The target is a glutaredoxin domain-containing protein from Micrococcales, possibly one domain of a longer chain. The site combines a helical surface with neighbouring loops, and the binder is an antibody Fv.

Target sequence: MTAPVPVTVYSKPSCVQCTATKRHLDRKHITYEEDDATTDGNLAAILSLGHKAAPVVVIAPDGPGSELSWAEYRPDLIDALAENRIDDIRNALDRKAT

Starting binder: VH: EVQLQQSGVELVRAGSSVKMSCKASGYTFTNSVMNWVKQRPGQGLEWIGYNIPAYDFITYNEKFKGKTTLTVDKSSNTAYMQLRSLTSEDSAVYFCARTPTSSDTPAFDYWGQGTTLTVSS VL: DIQMTQIPSSLSASLGDRVSISCRASQDISNYLNWYQQKPDGTIKLLIYFADKLHSGVPSRFSGSGSGTDYSLTISNLEQEDIATYFCQQLKSDSLTFGGGTKLEIK

Folding the sequences together gives this model.
Amino acid sequence: MTAPVPVTVYSKPSCVQCTATKRHLDRKHITYEEDDATTDGNLAAILSLGHKAAPVVVIAPDGPGSELSWAEYRPDLIDALAENRIDDIRNALDRKAT
Amino acid sequence: EVQLQQSGVELVRAGSSVKMSCKASGYTFTNSVMNWVKQRPGQGLEWIGYNIPAYDFITYNEKFKGKTTLTVDKSSNTAYMQLRSLTSEDSAVYFCARTPTSSDTPAFDYWGQGTTLTVSS
Amino acid sequence: DIQMTQIPSSLSASLGDRVSISCRASQDISNYLNWYQQKPDGTIKLLIYFADKLHSGVPSRFSGSGSGTDYSLTISNLEQEDIATYFCQQLKSDSLTFGGGTKLEIK
């Protein structure tokens, strides 16, 4: 068994995209840590990653320093993560970074 | 202006099924969540569940799983709720209500007028 | 489920009065609480969201307050059109719940 990719989901109450993200991860049997997007520290971290609001998903495919992140409910990226298609995720995120 | 127009009064026999509608206008249908709420005569409000049209995603209150089916038709901006195996306990007014998906307003900000369902034996 | 206890279940007051309705949650809901008005004809509308924020078009004689588990709706200078049933709602949990309602009558 390969080691699972570490996943963290920043979420908040009354957030339907957060609910959709967590349920999709559960359907794909992806384990994740959940953290509160509304704390001052976590909001600052989200903004430093270039995002504006919950949900934010952070993954570390190759351990510390390999972090990739996205905002909003992204079923395409969750599906790719479930299939270990990490380069597809990188390419999708890099197309918006230029 | 936002409007939610619900289908008319339903009088149906116990054991049958009914499907009611909620037609949305005045906003982008896929930018909101559609909720459903039950109110029995002289009683409070019970949340049934919601559909997120953008993702074909549905959440049910556990009490209503197996009783209800929520669907949407994005081409007509209409949400539907079907109730099955009807009993007298299902006699109620049923409301649709929206919650904006990307709003800082976590609320049912617009409601339909309600559909009255009477289940006869 | 988070239980919402609403007090009183009914009240009667005079035009021009100031009344308050209480809503208590079984656990902290961190201001994820809304107030709704249901008119006698059955129509429902949002009054207050996130404990104390007035929804667009709602008269300023309506106000919300509270935090944690204890919340209130206050109606100042009651008008005839305020005859209604009032409901609180929590949205902290994914299983949304309403208070039992408060029926307001005007003498």

Numbering is sequential along each chain, with no antibody scheme applied. All structures and binding changes here are computed, not measured.

At the start, heavy Val33, Tyr50, Ile52 and Thr101 surround target Val16. Heavy Tyr55 meets target Gln17 and Tyr73, heavy Phe57 lies against target Ala20 and Arg23, and heavy Thr59 hydrogen bonds to that arginine. Light Tyr32 and Lys92 cover target Pro13.

In step 1, the binder carrying heavy Y50K is predicted to underperform the running best, here the starting design. The tyrosine rests against target Val16, while the lysine variant cannot be placed reliably. A flexible, charged side chain is probably a poor partner for that hydrophobic valine.

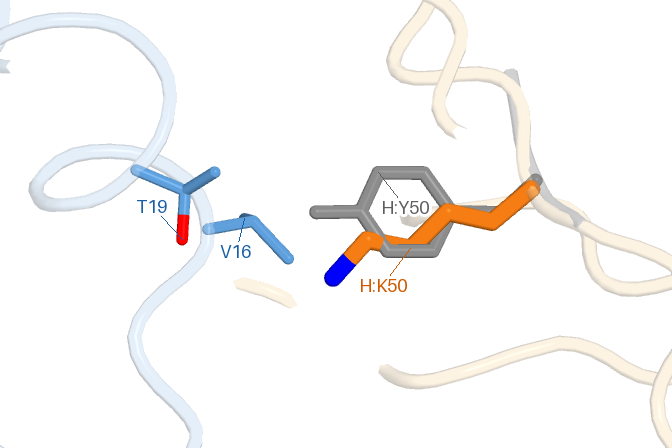
Heavy Y50K laid onto the earlier pose near target Val16 and Thr19, with the old side chain gray, the new one orange and target residues blue. In every panel, a dashed line is a polar contact in that particular model; the text counts only contacts that most of the models share.

Against the running best, step 2, heavy Y55S/F57L with light K92G, likely loses on binding by a wide margin. It removes the rings facing target Gln17, Tyr73, Ala20 and Arg23, along with the side chain touching target Pro13. No dependable pose emerges. Lost contact surface is a reasonable guess, though the changes cannot be separated.

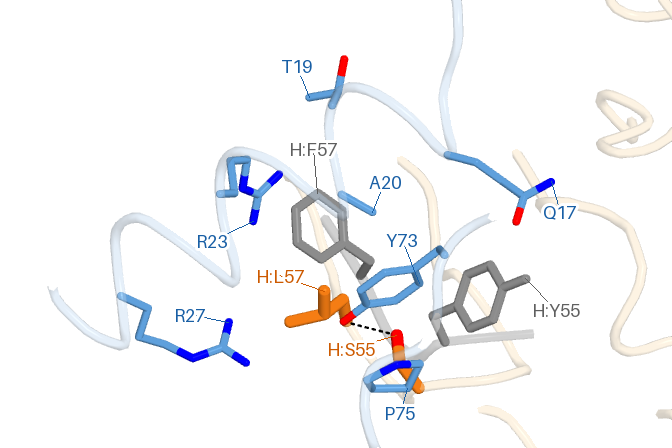
Heavy F57L and Y55S with target Gln17, Ala20, Arg23 and Tyr73.

For step 3, the model suggests that heavy T101I/P106L leaves affinity higher than before. Heavy position 101 trades its contact with target Val16 for one with Gln17. Where heavy Pro106 only grazed target Ser14, leucine sits against Ser14 and Val16 and makes a backbone hydrogen bond to Ser14. Added hydrophobic surface and a backbone freed from proline's ring may both help. The pair is carried forward.

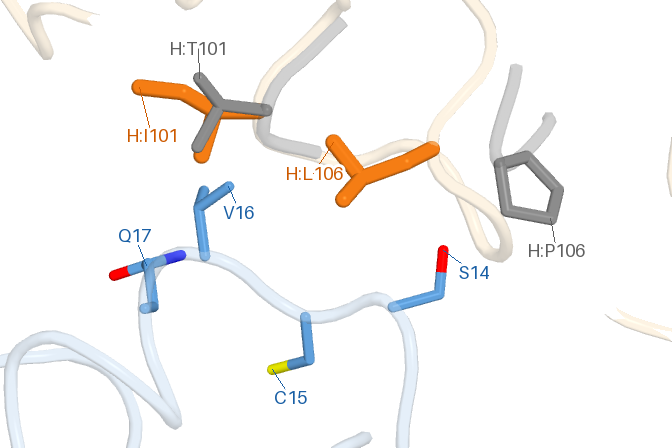
Heavy P106L and T101I with target Ser14, Cys15, Val16 and Gln17.

Put simply, light L91T in step 4 is predicted to make the binder stick more tightly. Leucine hardly reached target Ser14, whereas threonine forms hydrogen bonds with it, including one between the backbones. A small hydroxyl side chain seems well matched to this polar spot.

Elsewhere, heavy Thr105 gains a backbone hydrogen bond to target Ser14, and salt bridges join heavy Asp104 to target Lys12 and light Asp94 to target Lys22, although heavy Ile101 leaves target Gln17. This becomes the running best.

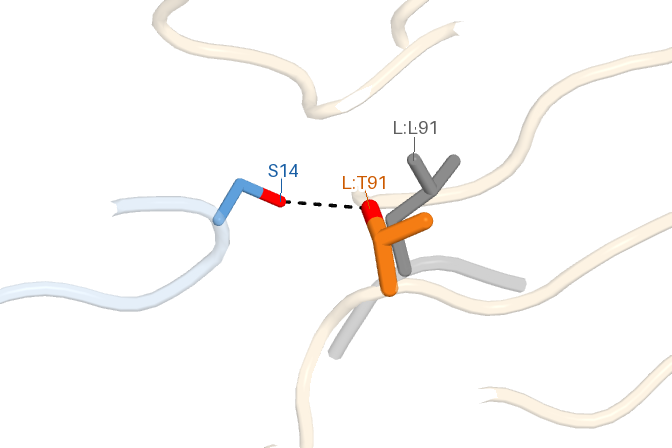
Light L91T beside target Ser14.

Predicted affinity following heavy P100E, step 5, turns out about the same. Neither proline nor glutamate keeps in touch with the target, which may explain why the new charge matters so little. Proline stays.

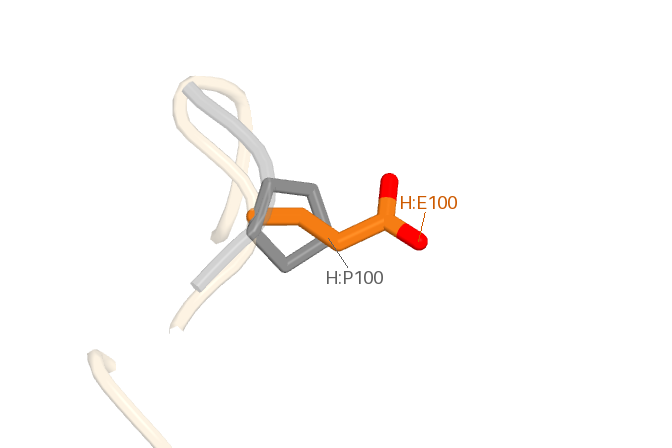
Heavy P100E, with no target residue near enough to draw.

The step 6 binder, carrying heavy Y50G/F57I with light D94G, falls far short of the running best in predicted binding. It gives up the rings against target Val16, Ala20 and Arg23, plus the aspartate that bonds to target Thr19 and Lys22. Its placement is uncertain, but glycine has no side chain to replace such contacts and may also loosen the loops.

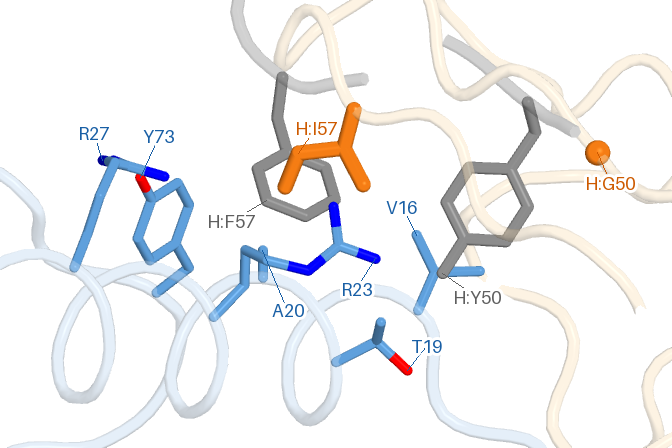
Heavy F57I and Y50G with target Val16, Thr19, Ala20 and Arg23.

Compared with the running best, heavy S103T/T105N with light Y32L in step 7 likely loses heavily on binding. Heavy position 103 still just brushes target Ser14, and light Leu32 touches target Pro13 and Ser14 as tyrosine did. However, heavy position 105 and light Thr91 each lose a backbone bond to Ser14, and light Asp94 loses its salt bridge. The fit around the serine may have suffered.

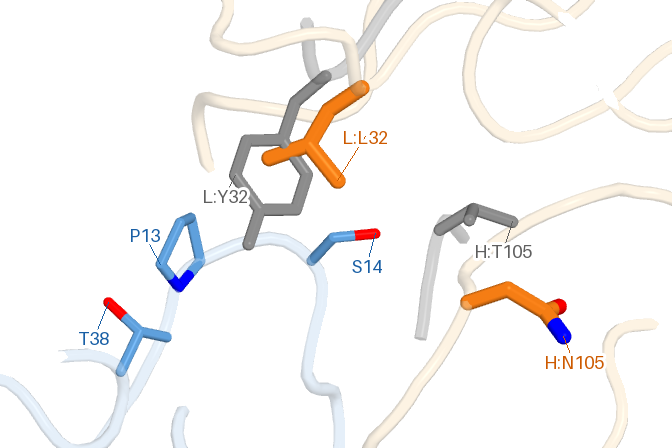
Light Y32L and heavy T105N with target Pro13, Ser14 and Thr38.

In step 8, the model suggests that light T91I lowers affinity. Isoleucine leans on target Ser14 but makes none of threonine's hydrogen bonds. Heavy Thr105 also loses its bond to Ser14, and heavy Asp104 swaps its salt bridge for a backbone bond. New contacts from heavy Phe57 and Ile58 to the target helix apparently don't compensate. Since both side chains are beta-branched, the comparison points to threonine's hydroxyl or smaller size.

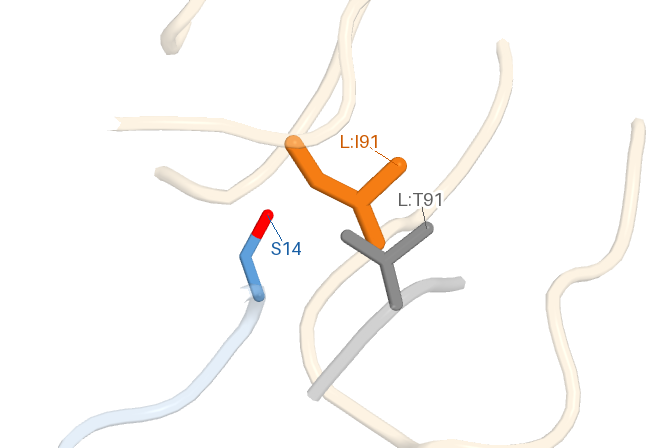
Light T91I beside target Ser14.

Step 9, heavy I52N with light K92G, is expected to make the binder stick much less tightly. Isoleucine lay against target Val16 and lysine against target Pro13, and their replacements yield no trustworthy pose. A polar amide and a glycine would both offer less hydrophobic cover, so either could be responsible.

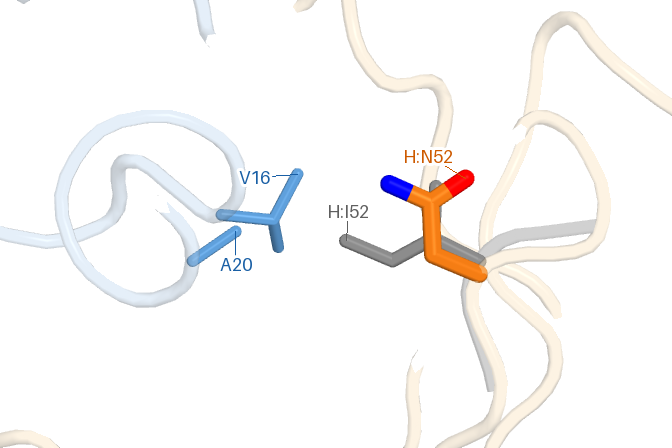
Heavy I52N laid onto the earlier pose near target Val16 and Ala20.

Computed affinity following step 10, heavy T59K with light T91I/D94R, comes out far lower. By now heavy Thr59 only skims target Arg23, but light Thr91 bonds to target Ser14 and light Asp94 to target Thr19 and Lys22. The variant's pose is unresolved. T91I is already unfavorable alone, and positive charges near target Lys22 and Arg23 plausibly add repulsion.

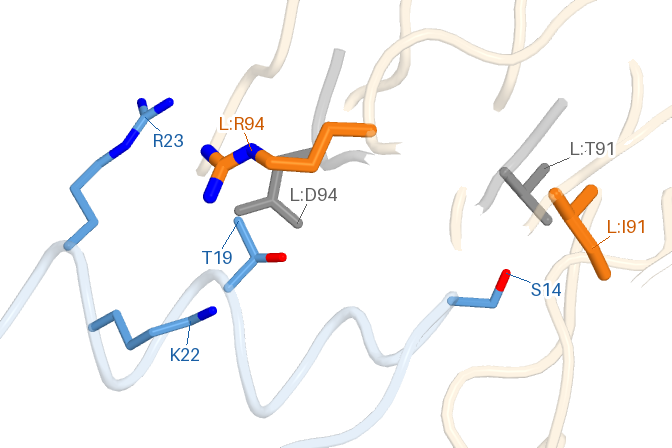
Light T91I and D94R with target Ser14, Thr19, Lys22 and Arg23.

With heavy F57Y/L106F in step 11, the binder is predicted to underperform the running best. Heavy Tyr57 keeps target Ala20 but loses Arg23, while heavy Phe106 touches target Ser14 and Val16 just as leucine did. The light Asp94 salt bridge also goes. The extra bulk reaches no new partners and may disturb the fit.

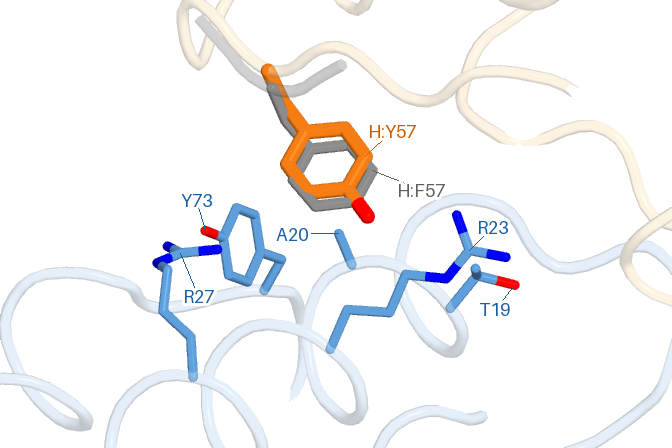
Heavy F57Y with target Thr19, Ala20, Arg23 and Tyr73.

Against the running best, step 12, heavy V33T/Y55E/T105N, likely loses badly on binding. Heavy Thr33 still meets target Val16, but heavy Glu55 keeps only target Tyr73, giving up the hydrogen bond and close contact with Gln17. Around target Ser14, heavy position 105 and light Thr91 lose backbone bonding while heavy Leu106 gains some. The heavy Asp104 salt bridge goes too. Losing Gln17 is one plausible cause among several.

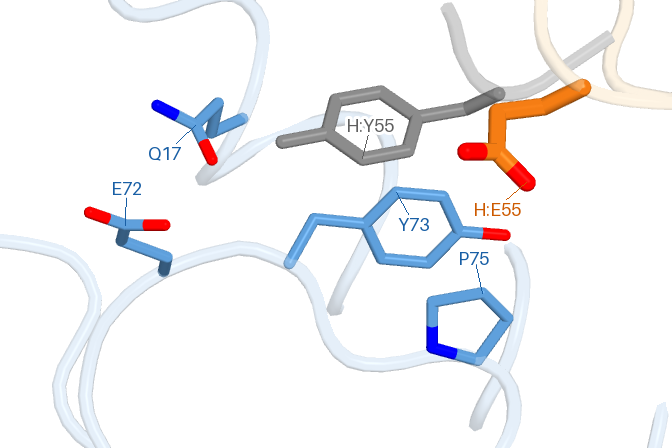
Heavy Y55E with target Gln17, Glu72, Tyr73 and Pro75.

The model suggests that step 13, heavy V33I with light Y32R/K92Y, leaves affinity lower than before. Heavy Ile33 retains target Val16 and light Tyr92 retains target Pro13. Light Arg32 reaches Pro13 but, unlike tyrosine, misses Ser14, and heavy Thr105 loses its bond to that serine. Thinner coverage of this loop could explain the result.

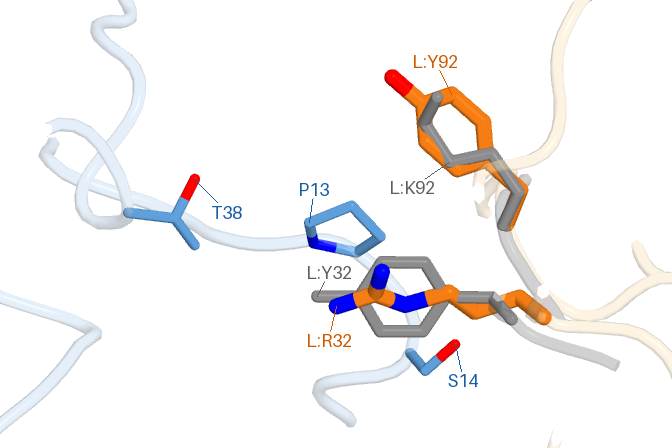
Light Y32R and K92Y with target Pro13, Ser14 and Thr38.

In step 14, light T91Y is predicted to make the binder stick far less tightly. Threonine bonds closely with target Ser14, whereas the tyrosine variant has no reliable placement. Tyrosine also has a hydroxyl, but holds it at the end of a large ring, so size and reach seem to matter along with polarity.

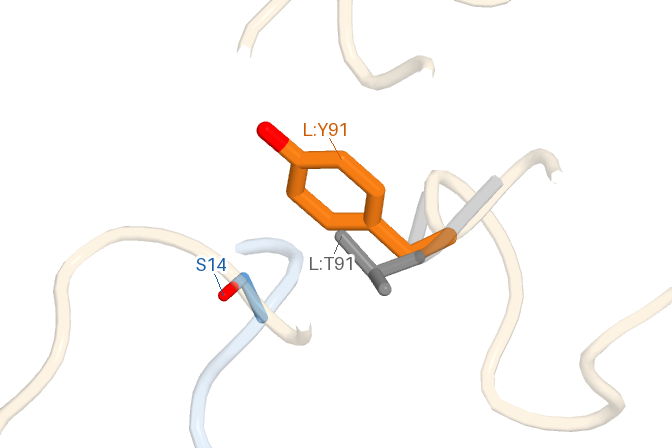
Light T91Y beside target Ser14.

Expected affinity following step 15, heavy T105N with light T91N/K92F, turns out lower. Light Asn91 preserves much of the bonding to target Ser14, and light Phe92 still covers target Pro13. Heavy Asn105 lacks threonine's bond to Ser14, and the salt bridges to target Lys12 and Lys22 disappear. Heavy Ser103 and Leu106 gain backbone bonds to the target, so the contacts give no clean explanation.

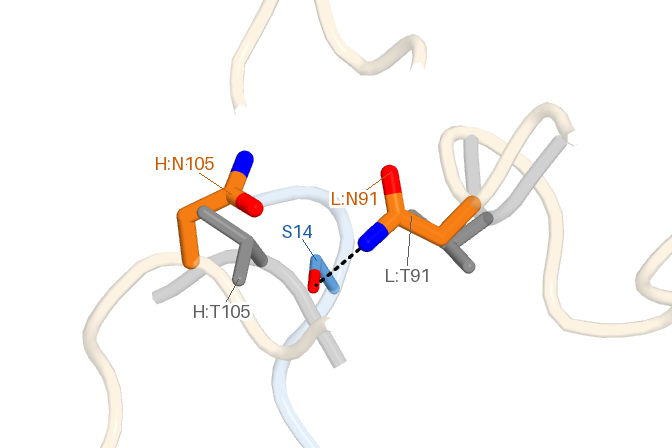
Light T91N and heavy T105N beside target Ser14.

The step 16 binder, carrying heavy A54R/T105V with light K92Y, is predicted to outperform the running best. Heavy position 54 has no lasting target contact as alanine or arginine, and heavy Val105 gives up the bond to target Ser14. Light Tyr92 takes over target Pro13, where a flat ring could suit the proline, although K92Y was also part of the step 13 loss.

Heavy Thr59 settles against target Arg23, and heavy Asp104 and Leu106 gain backbone bonds to target Lys12 and Ser14 respectively. Yet the salt bridges vanish, as does a light Thr91 bond to Ser14. The contacts don't clearly explain the gain, and all three changes go forward together.

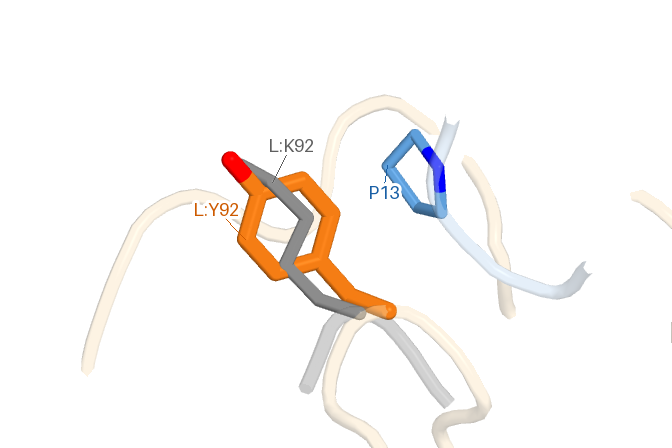
Light K92Y beside target Pro13.

Against this running best, heavy F57I/D104N/V105S in step 17 likely loses by a large margin on binding. Heavy Ile57 touches target Ala20 but misses Arg23. Heavy Asn104 still hydrogen bonds to target Lys12, and heavy Ser105 remains marginal. A backbone bond to target Ser14 passes from heavy Leu106 to light Thr91. As in step 11, lost contact between heavy position 57 and Arg23 accompanies the decline, though neither step isolates it.

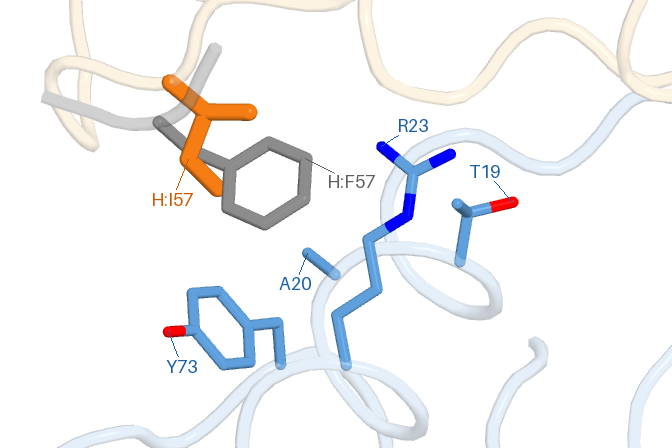
Heavy F57I with target Thr19, Ala20, Arg23 and Tyr73.

The overall best is the step 16 design, with heavy A54R/T101I/T105V/P106L and light L91T/K92Y. It has a confidently modelled interface and is predicted to bind far better than the start.

Final binder: VH: EVQLQQSGVELVRAGSSVKMSCKASGYTFTNSVMNWVKQRPGQGLEWIGYNIPRYDFITYNEKFKGKTTLTVDKSSNTAYMQLRSLTSEDSAVYFCARTPISSDVLAFDYWGQGTTLTVSS VL: DIQMTQIPSSLSASLGDRVSISCRASQDISNYLNWYQQKPDGTIKLLIYFADKLHSGVPSRFSGSGSGTDYSLTISNLEQEDIATYFCQQTYSDSLTFGGGTKLEIK

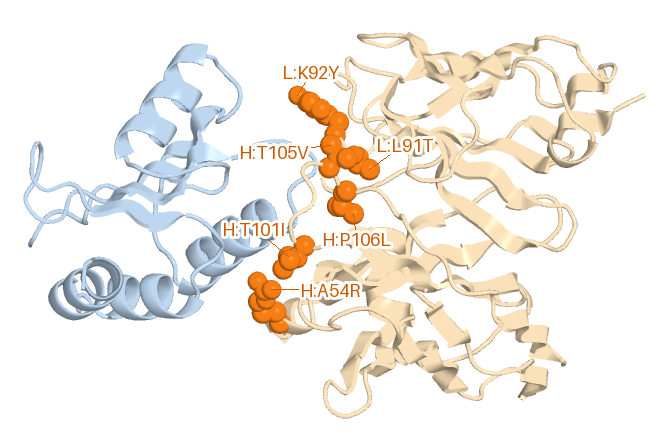
The final complex, with the target pale blue, the binder pale orange and side chains that differ from the start as orange spheres.

For this target, the predictions favor hydrophobic cover around Val16, supplied by heavy Val33, Tyr50, Ile52 and Leu106, with heavy Ile101 beside target Gln17. At target Ser14 they favor a small hydrogen-bonding partner: threonine at light 91 beats leucine, isoleucine and tyrosine in single changes.

Evidence from combined changes is less direct. It favors heavy Tyr55 for bonding to target Gln17, heavy Phe57 across target Ala20 and Arg23, and light Tyr32 and Tyr92 around target Pro13. Polar partners complete the interface: heavy Thr59 for target Arg23, heavy Asp104 for target Lys12 and light Asp94 for target Thr19. Salt bridges appear dispensable, since the best design does without them.

The predictions argue against lysine at heavy 50 and bulk at light 91. More tentatively, they discourage shrinking the aromatic contacts, putting glycine at contact positions, using asparagine at heavy 105 and placing positive charge opposite target Lys22 and Arg23.